# A nanobody against a Listeria transcriptional regulator

A protein surface that mixes exposed backbone, small polar side chains and hydrophobic groups poses an awkward chemical problem. A binder must cover the hydrophobic parts closely, while replacing the hydrogen bonds to water that any buried polar group gives up. The site considered here, formed by strands, loops and helical residues of a transcriptional regulator from Listeria monocytogenes, was such a surface.

The target sequence, possibly one domain of the protein: NIRIDFSIHTLPIKVTILSTISNETAVFDFMRYFSSYYNLEILNQVDPVVDLYISDFSVSPEVLTSLRINQPIIYVNTRWLESDYVKINDNLAKIARKKFIANKKD

The starting nanobody (VHH): QVQLQESGGGLVQAGGSLRLSCAASGNTESINLLGWYRQAPGKEREFVAAITSGRVTAYADSVKGRFTISRDNAKNTVYLQMNSLKPEDTAVYYCASILYDYWGQGTQVTVSS

Predicted complex (target, then binder):
Amino acid sequence: NIRIDFSIHTLPIKVTILSTISNETAVFDFMRYFSSYYNLEILNQVDPVVDLYISDFSVSPEVLTSLRINQPIIYVNTRWLESDYVKINDNLAKIARKKFIANKKD
Amino acid sequence: QVQLQESGGGLVQAGGSLRLSCAASGNTESINLLGWYRQAPGKEREFVAAITSGRVTAYADSVKGRFTISRDNAKNTVYLQMNSLKPEDTAVYYCASILYDYWGQGTQVTVSS
């Protein structure tokens, strides 16, 4: 008996936040705002499985290569502005749609 | 503006452990991303591990699972716990302020078989 529940095919979006002040605060604010809209998993490390990096400081291409960050990275202000939340949401929505579409294929 | 002082290097047999320390001082931005690079004789300097002031970590594949980077923000000190050491880990290890490309003087780690 194979019954596919499409709601369980959405894999979590894996996010790593690089914060200059407090990763705990940045993660708390991120989850409070977005967890009702997306299936999210926060990682505390750079890892190939990360779907999105959010950074409040600039990282040069050379440093990105050194850290082996090949995935999308978006830059935000140290204190997140409304425009930062919009930018984050746009990227999360894009990733979520890709994961949903991929999971609905036979 | 940034001062980095490494310590803890030495000679150890394969399979052993060492803990490196890096005492850092500088403005807040210069110490936001600290880490370790290493350079073996005749080779290019290579990335080992990094840690942000928020304690997010990154590791080179060759050390993942064996090395652990950590940070005491009150002391502005970064640690590299190196376990299951191999002869190929032999190198001079440099503490770095990665965003500002500033380096300590290095500490020698020699792993004998």

Every structure and binding outcome below came from computation, and nothing was measured. Residues are numbered sequentially along each chain, not by an antibody scheme.

In the starting model, the binder's CDR2 lay along the target's strand and loop residues. Binder V56 rested against target L18, N44 and Q45, binder T57 made backbone hydrogen bonds with target N44 and V46, and binder A58 touched V46. CDR1 met target T20 through N32, while I98 and L99 of CDR3 covered target V63 and F57, respectively. From the framework, Y37 and F47 reached the target helix at S66, F47 also touched L67, and D61 formed a salt bridge with target R68.

Each candidate was built on the current lead, the best design up to that point, and compared with it. Edits always refer to binder residues and were carried forward only when a candidate became the lead.

## CDR2 and the CDR3 contacts

The first candidate, G54N/A58Y, was predicted to diminish binding sharply. Binder G54 had only grazed target S19 and N23, while A58 sat against target V46. The candidate could not be placed reliably on the target, so its new contacts were unknown. A tyrosine ring may have been too large for the alanine's space, but the pair did not separate the two edits.

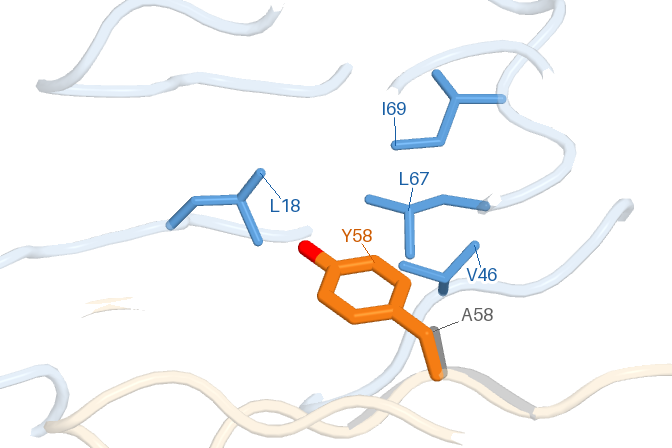
A58Y laid onto the earlier pose near target L18, V46, L67 and I69, with the old side chain gray, the new one orange and target residues blue. Here and below, any dashes link polar atoms that lie close in one sampled model; only those that persist from model to model count as bonds in the text.

With S53D/L99F, predicted binding was greatly reduced. A charge replaced a serine at the fringe of target S19 and T20, and a rigid ring replaced the leucine against target F57. No dependable complex emerged. Two aromatic rings can pair well, but only if the geometry allows it.

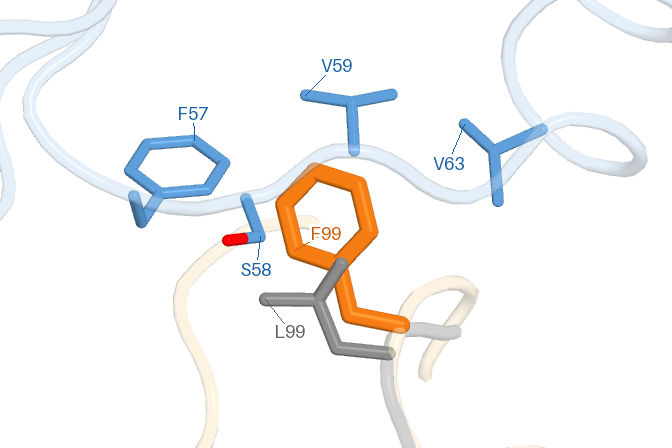
L99F beside target F57, S58, V59 and V63.

L99P alone was computed to be unfavorable, and the binder's position became uncertain. Proline has less reach than leucine and restricts the backbone, so it may have uncovered target F57, distorted CDR3, or both.

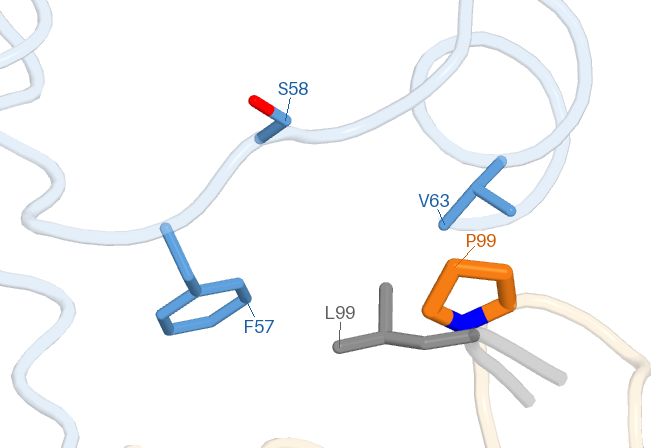
L99P beside target F57, S58 and V63.

G54H/T57G reduced predicted binding. It put a ring near target S19 and N23 and stripped the side chain from the binder residue that paired with target N44 and V46. Glycine can still make backbone hydrogen bonds, but its flexibility might have loosened that pairing. The model was too uncertain to tell.

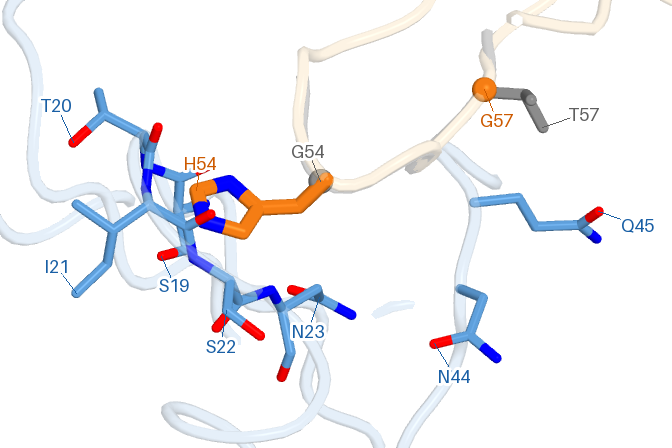
G54H/T57G laid onto the earlier pose, near target S19 to N23, N44 and Q45.

Predicted binding also fell with V56Q, which left no trustworthy pose. The valine had nestled among target L18, N44 and Q45. Although two of those neighbors are amides, a longer, polar side chain apparently could not stand in for a compact hydrophobic one.

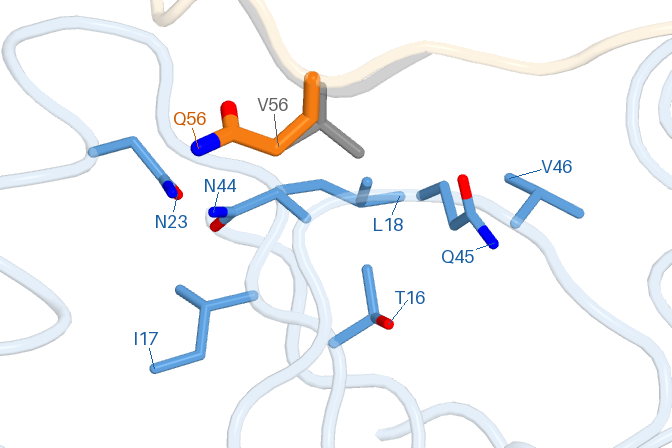
V56Q laid onto the earlier pose, near target T16, L18, N44 and Q45.

S53I/G54F was predicted to diminish binding. Two small binder residues that had only brushed target S19, T20 and N23 became large and hydrophobic, and the complex was no longer well defined. A lightly contacted spot does not necessarily have room for so much bulk.

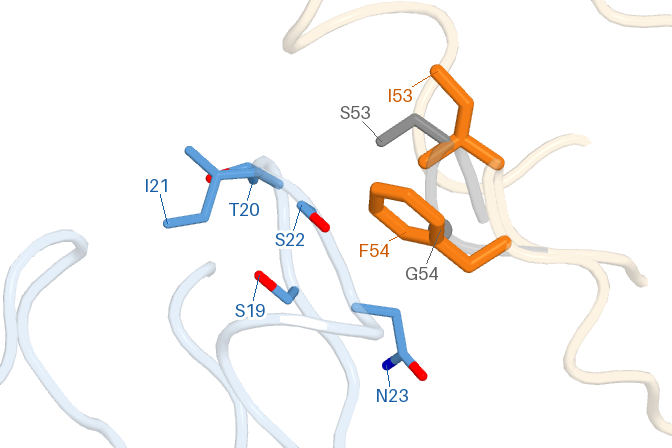
S53I/G54F beside the target loop from S19 to N23.

The pair T57S/I98T was computed to be unfavorable, again without a reliable placement. Serine lacks the branching that helps threonine favor an extended backbone, the shape suited to pairing with target N44 and V46. Threonine at binder position 98 offered target V63 less hydrophobic surface than isoleucine had. Either change could have been responsible.

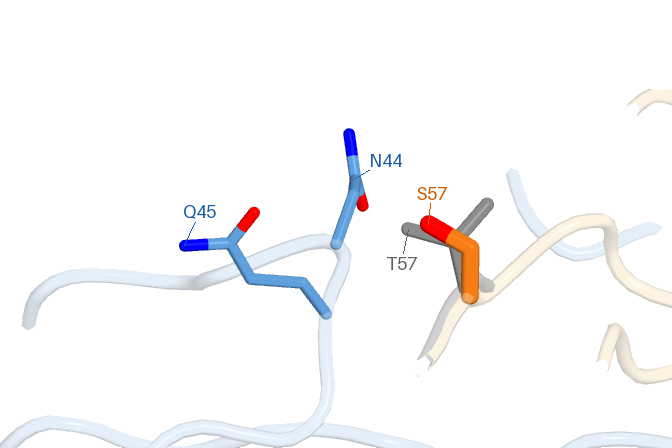
T57S beside target N44 and Q45.

## CDR1 and the surface around target F57

With N32I/R55G, predicted binding was improved. Binder N32 had touched only target T20, whereas I32 kept that contact and also reached target F57, a natural partner for a hydrocarbon side chain. Position 55 made only glancing contact with target N44, as arginine or as glycine. The added packing was a plausible explanation, although glycine might also have relaxed the CDR2 turn. Both edits passed into the new lead.

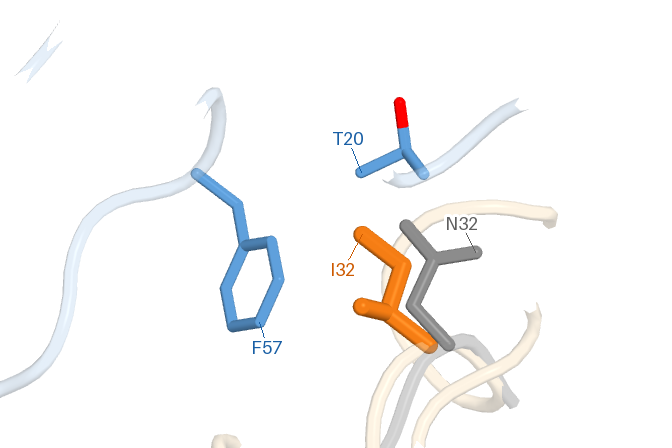
N32I beside target T20 and F57.

T52A/L99D was computed to be strongly unfavorable. Binder T52 and L99 had both lain against target F57. Afterwards, A52 had no consistent contact with the target and D99 merely skimmed target S58. The aromatic ring thus lost two partners, and a carboxylate, costly to remove from water, sat close to it.

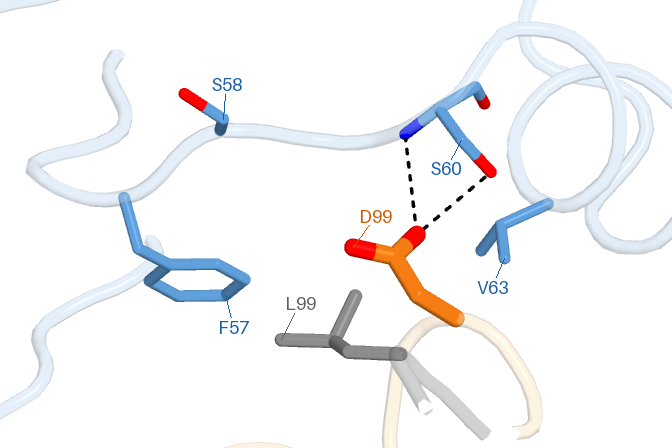
L99D beside target F57, S58, S60 and V63.

I32G/A58S cut predicted binding heavily and gave no credible pose. Glycine removed the side chain that spanned target T20 and F57, while serine brought a hydroxyl next to target V46. Both changes would be expected to weaken hydrophobic contact.

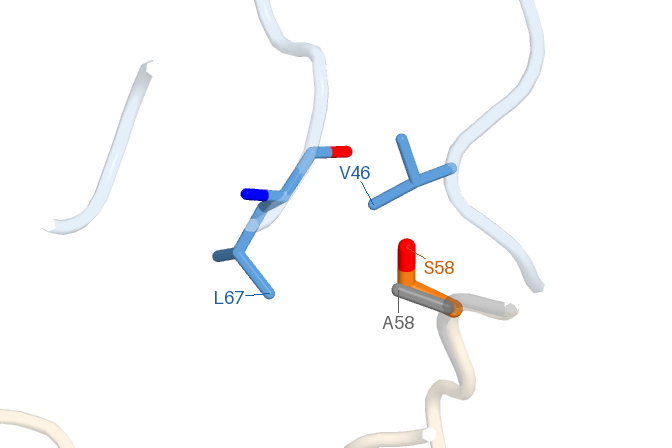
A58S laid onto the earlier pose, near target V46 and L67.

A large drop in predicted binding followed I32L/G54K. Leucine is as hydrophobic as isoleucine but branches farther from the backbone, so it may have fitted target T20 and F57 differently. Lysine added length and charge near target S19 and N23. With the complex unresolved, neither edit could be singled out.

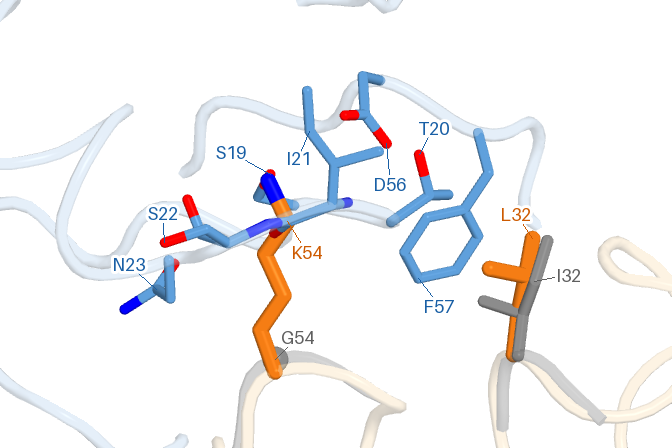
I32L/G54K laid onto the earlier pose, near target S19 to N23, D56 and F57.

I32T/L99Y was likewise predicted to diminish binding greatly. It altered two of the binder's contacts with target F57, making one smaller and more polar and the other a bulky phenol. The binder found no settled position, consistent with a need for well-fitted aliphatic groups around that ring.

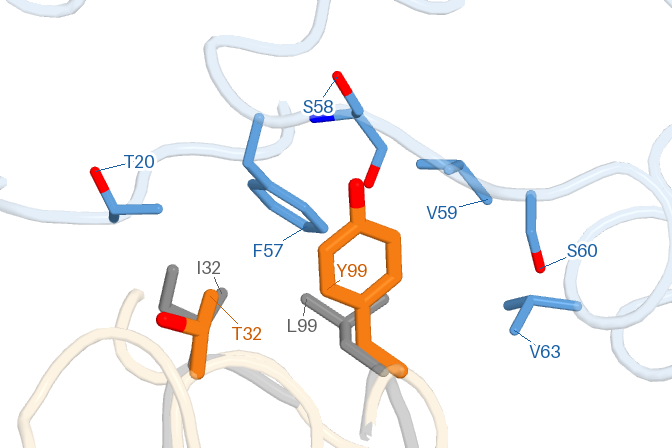
I32T/L99Y beside target T20, F57, S58 and V63.

## The target loop from S19 to N23 and the flanking contacts

For G54Y/T57P, predicted binding was much reduced, and the pose was indeterminate. Proline has no backbone NH to donate, which could have broken the pairing of binder position 57 with target N44 and V46. The tyrosine may also have crowded target S19 and N23.

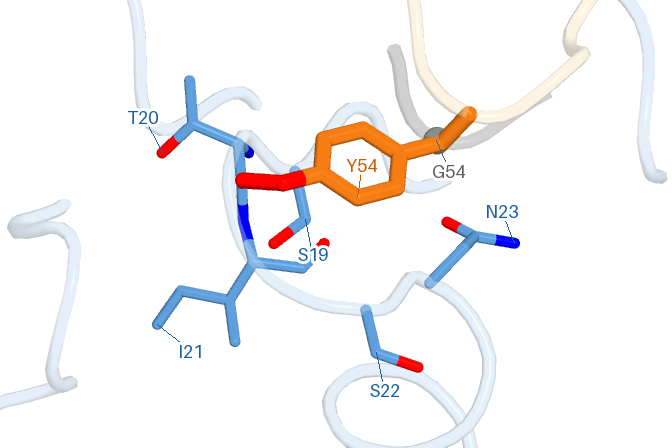
G54Y beside the target loop from S19 to N23.

G54N on its own was predicted to boost binding. Where glycine had hardly reached the target, asparagine hydrogen-bonded to the backbone of target I17 and S19 and to N23, and lay close against S19 and N23. Its own backbone also bonded with that of S19. Next door, binder S53 traded a hydrogen bond to the backbone of target T20 for packing against that residue. A small amide that can both donate and accept hydrogen bonds seemed well matched to this exposed backbone, and the candidate became the current lead.

This result cast suspicion on A58Y in the first candidate. It did not settle the matter, because the binder had since acquired N32I/R55G.

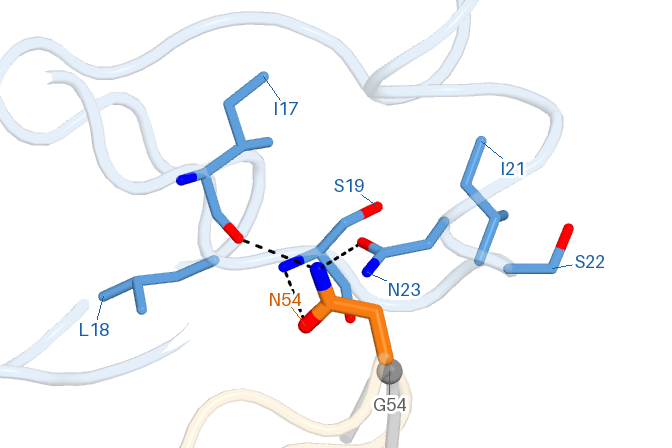
G54N beside target I17, L18, S19 and N23.

L99Q was computed to be highly unfavorable. The glutamine gained a hydrogen bond to the backbone of target S58 but gave up leucine's contact with target F57. Since this was the only edit, it suggested that covering the ring was worth more than the new polar bond.

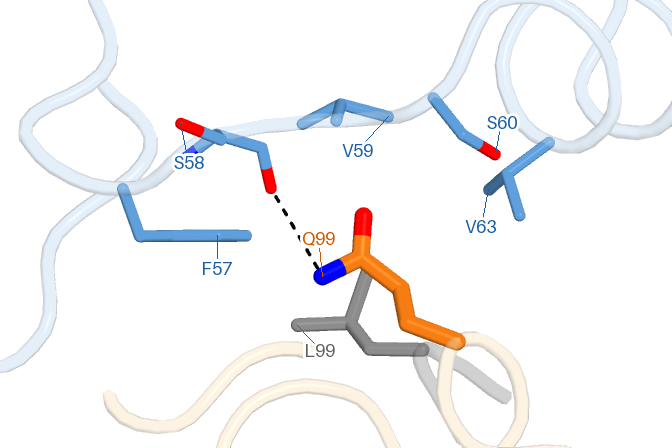
L99Q beside target F57, S58, S60 and V63.

With N54H, predicted binding was sharply reduced. Histidine still made hydrogen bonds, but to the backbone of target T20 and I21 instead of I17 and S19, and it rested on I21, S22 and N23. Binder S53 lost its contact with T20, while binder Y37 gained a hydrogen bond to target S66. The larger ring apparently could not occupy the amide's niche, and its alternative contacts did not compensate.

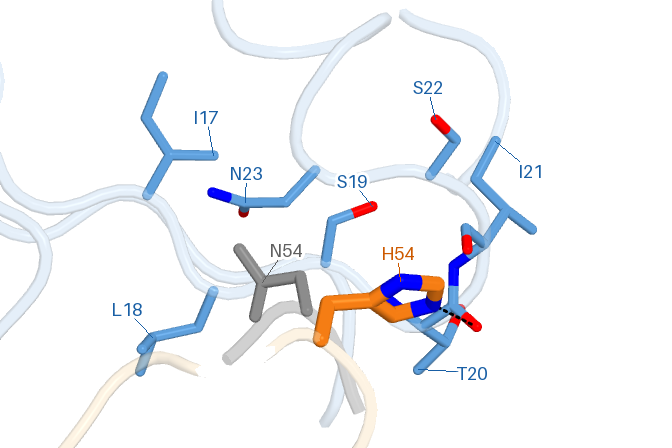
N54H beside target I17 to N23.

V56L lowered predicted binding substantially and left the complex poorly defined. In the current lead, binder V56 fitted among target T16, L18, N44 and Q45. Leucine kept the hydrophobic character but added a carbon and moved the branch point. Together with V56Q, this suggested that the position needed valine's short, branched shape.

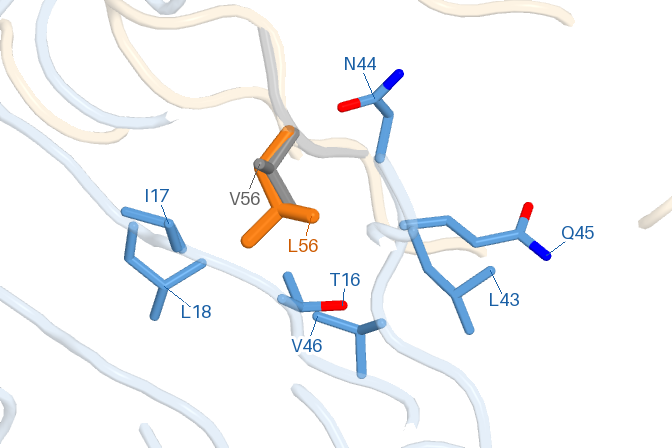
V56L laid onto the earlier pose, near target T16, L18, N44 and Q45.

N54D/T57Y was predicted to diminish binding by a wide margin. Aspartate kept a hydrogen bond to the backbone of target S19 and still touched N23, but lost the bonds to I17 and N23. Binder Y57 preserved the backbone pairing and added packing and a hydrogen bond with target Q45. Again, binder S53 lost T20 and Y37 gained its bond to S66. Replacing a hydrogen-bond donor with a charged acceptor may have been the main cost, though the tyrosine could not be excluded.

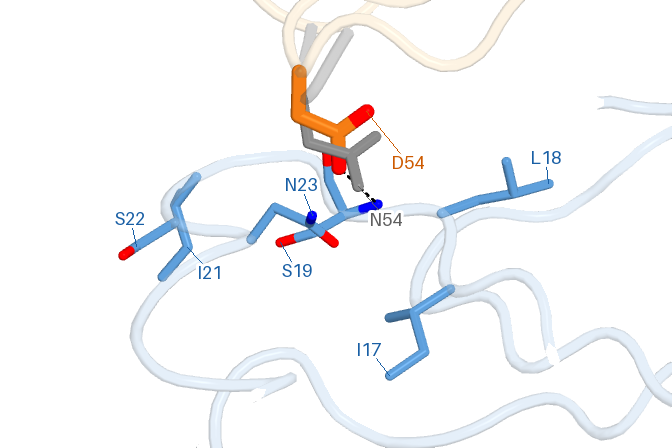
N54D beside target I17, L18, S19 and N23.

T52V/S53V was computed to be favorable and became the lead. Binder T52 had by now only faint contact with target L18 and F57, whereas valine, similar in shape but without the hydroxyl, sat firmly against F57. Binder V53 kept the contact with target T20 and extended it to S22. Meanwhile, binder N54 lost a hydrogen bond to the S19 backbone and its contacts with N23. The extra packing seemingly outweighed those losses, although the share of each valine was unknown.

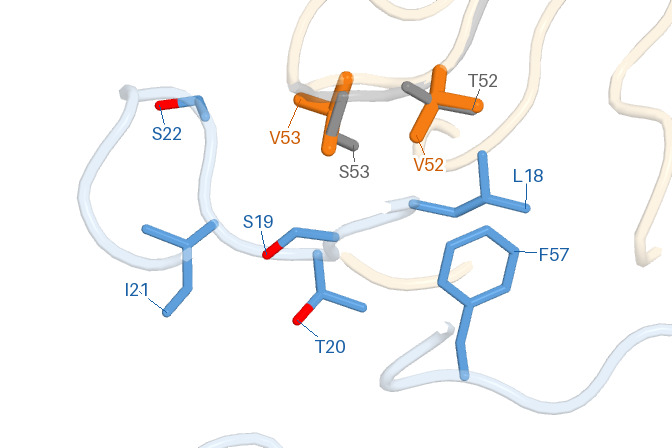
T52V/S53V beside target L18, T20, S22 and F57.

## The interface as a whole

That last candidate was the best design overall. It carried N32I, T52V, S53V, G54N and R55G, its modelled interface was confident, and its predicted binding was greatly improved over the start.

The final sequence: QVQLQESGGGLVQAGGSLRLSCAASGNTESIILLGWYRQAPGKEREFVAAIVVNGVTAYADSVKGRFTISRDNAKNTVYLQMNSLKPEDTAVYYCASILYDYWGQGTQVTVSS

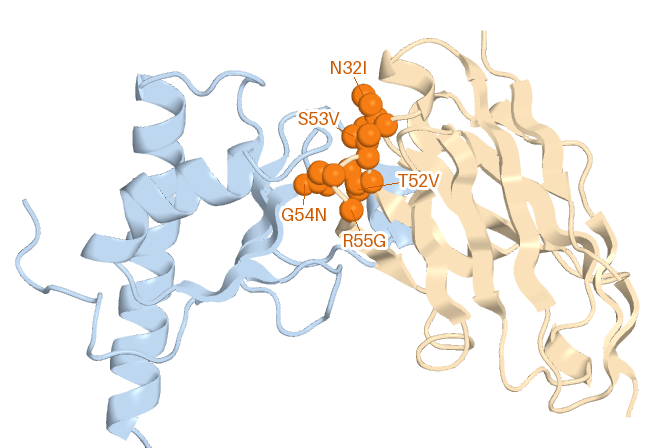
The final complex, with the target pale blue, the binder pale orange and side chains that differ from the start as orange spheres.

The predictions favored surrounding target F57 with aliphatic side chains, supplied by binder I32, V52 and L99. Binder I32 and V53 also covered target T20, and I98 covered target V63. Along CDR2, they favored asparagine at position 54, hydrogen-bonded to the backbone of target I17, and a compact valine at 56 among target T16, L18, N44 and Q45. Binder T57 kept its backbone pairing with target N44 and V46, and the small A58 lay against V46 and L67. In the framework, F47 met target S66 and L67, and K64 formed a salt bridge with target D47, although no edit tested these contacts.

Single edits argued most directly against proline or glutamine at binder position 99, longer side chains at 56 and histidine at 54. Paired edits argued more tentatively against charge or aromatic bulk at 54 and 99, and against altering 57 or 58. Overall, the predictions favored closely fitted hydrophobic side chains, an intact backbone pairing and one small amide facing the target's exposed backbone.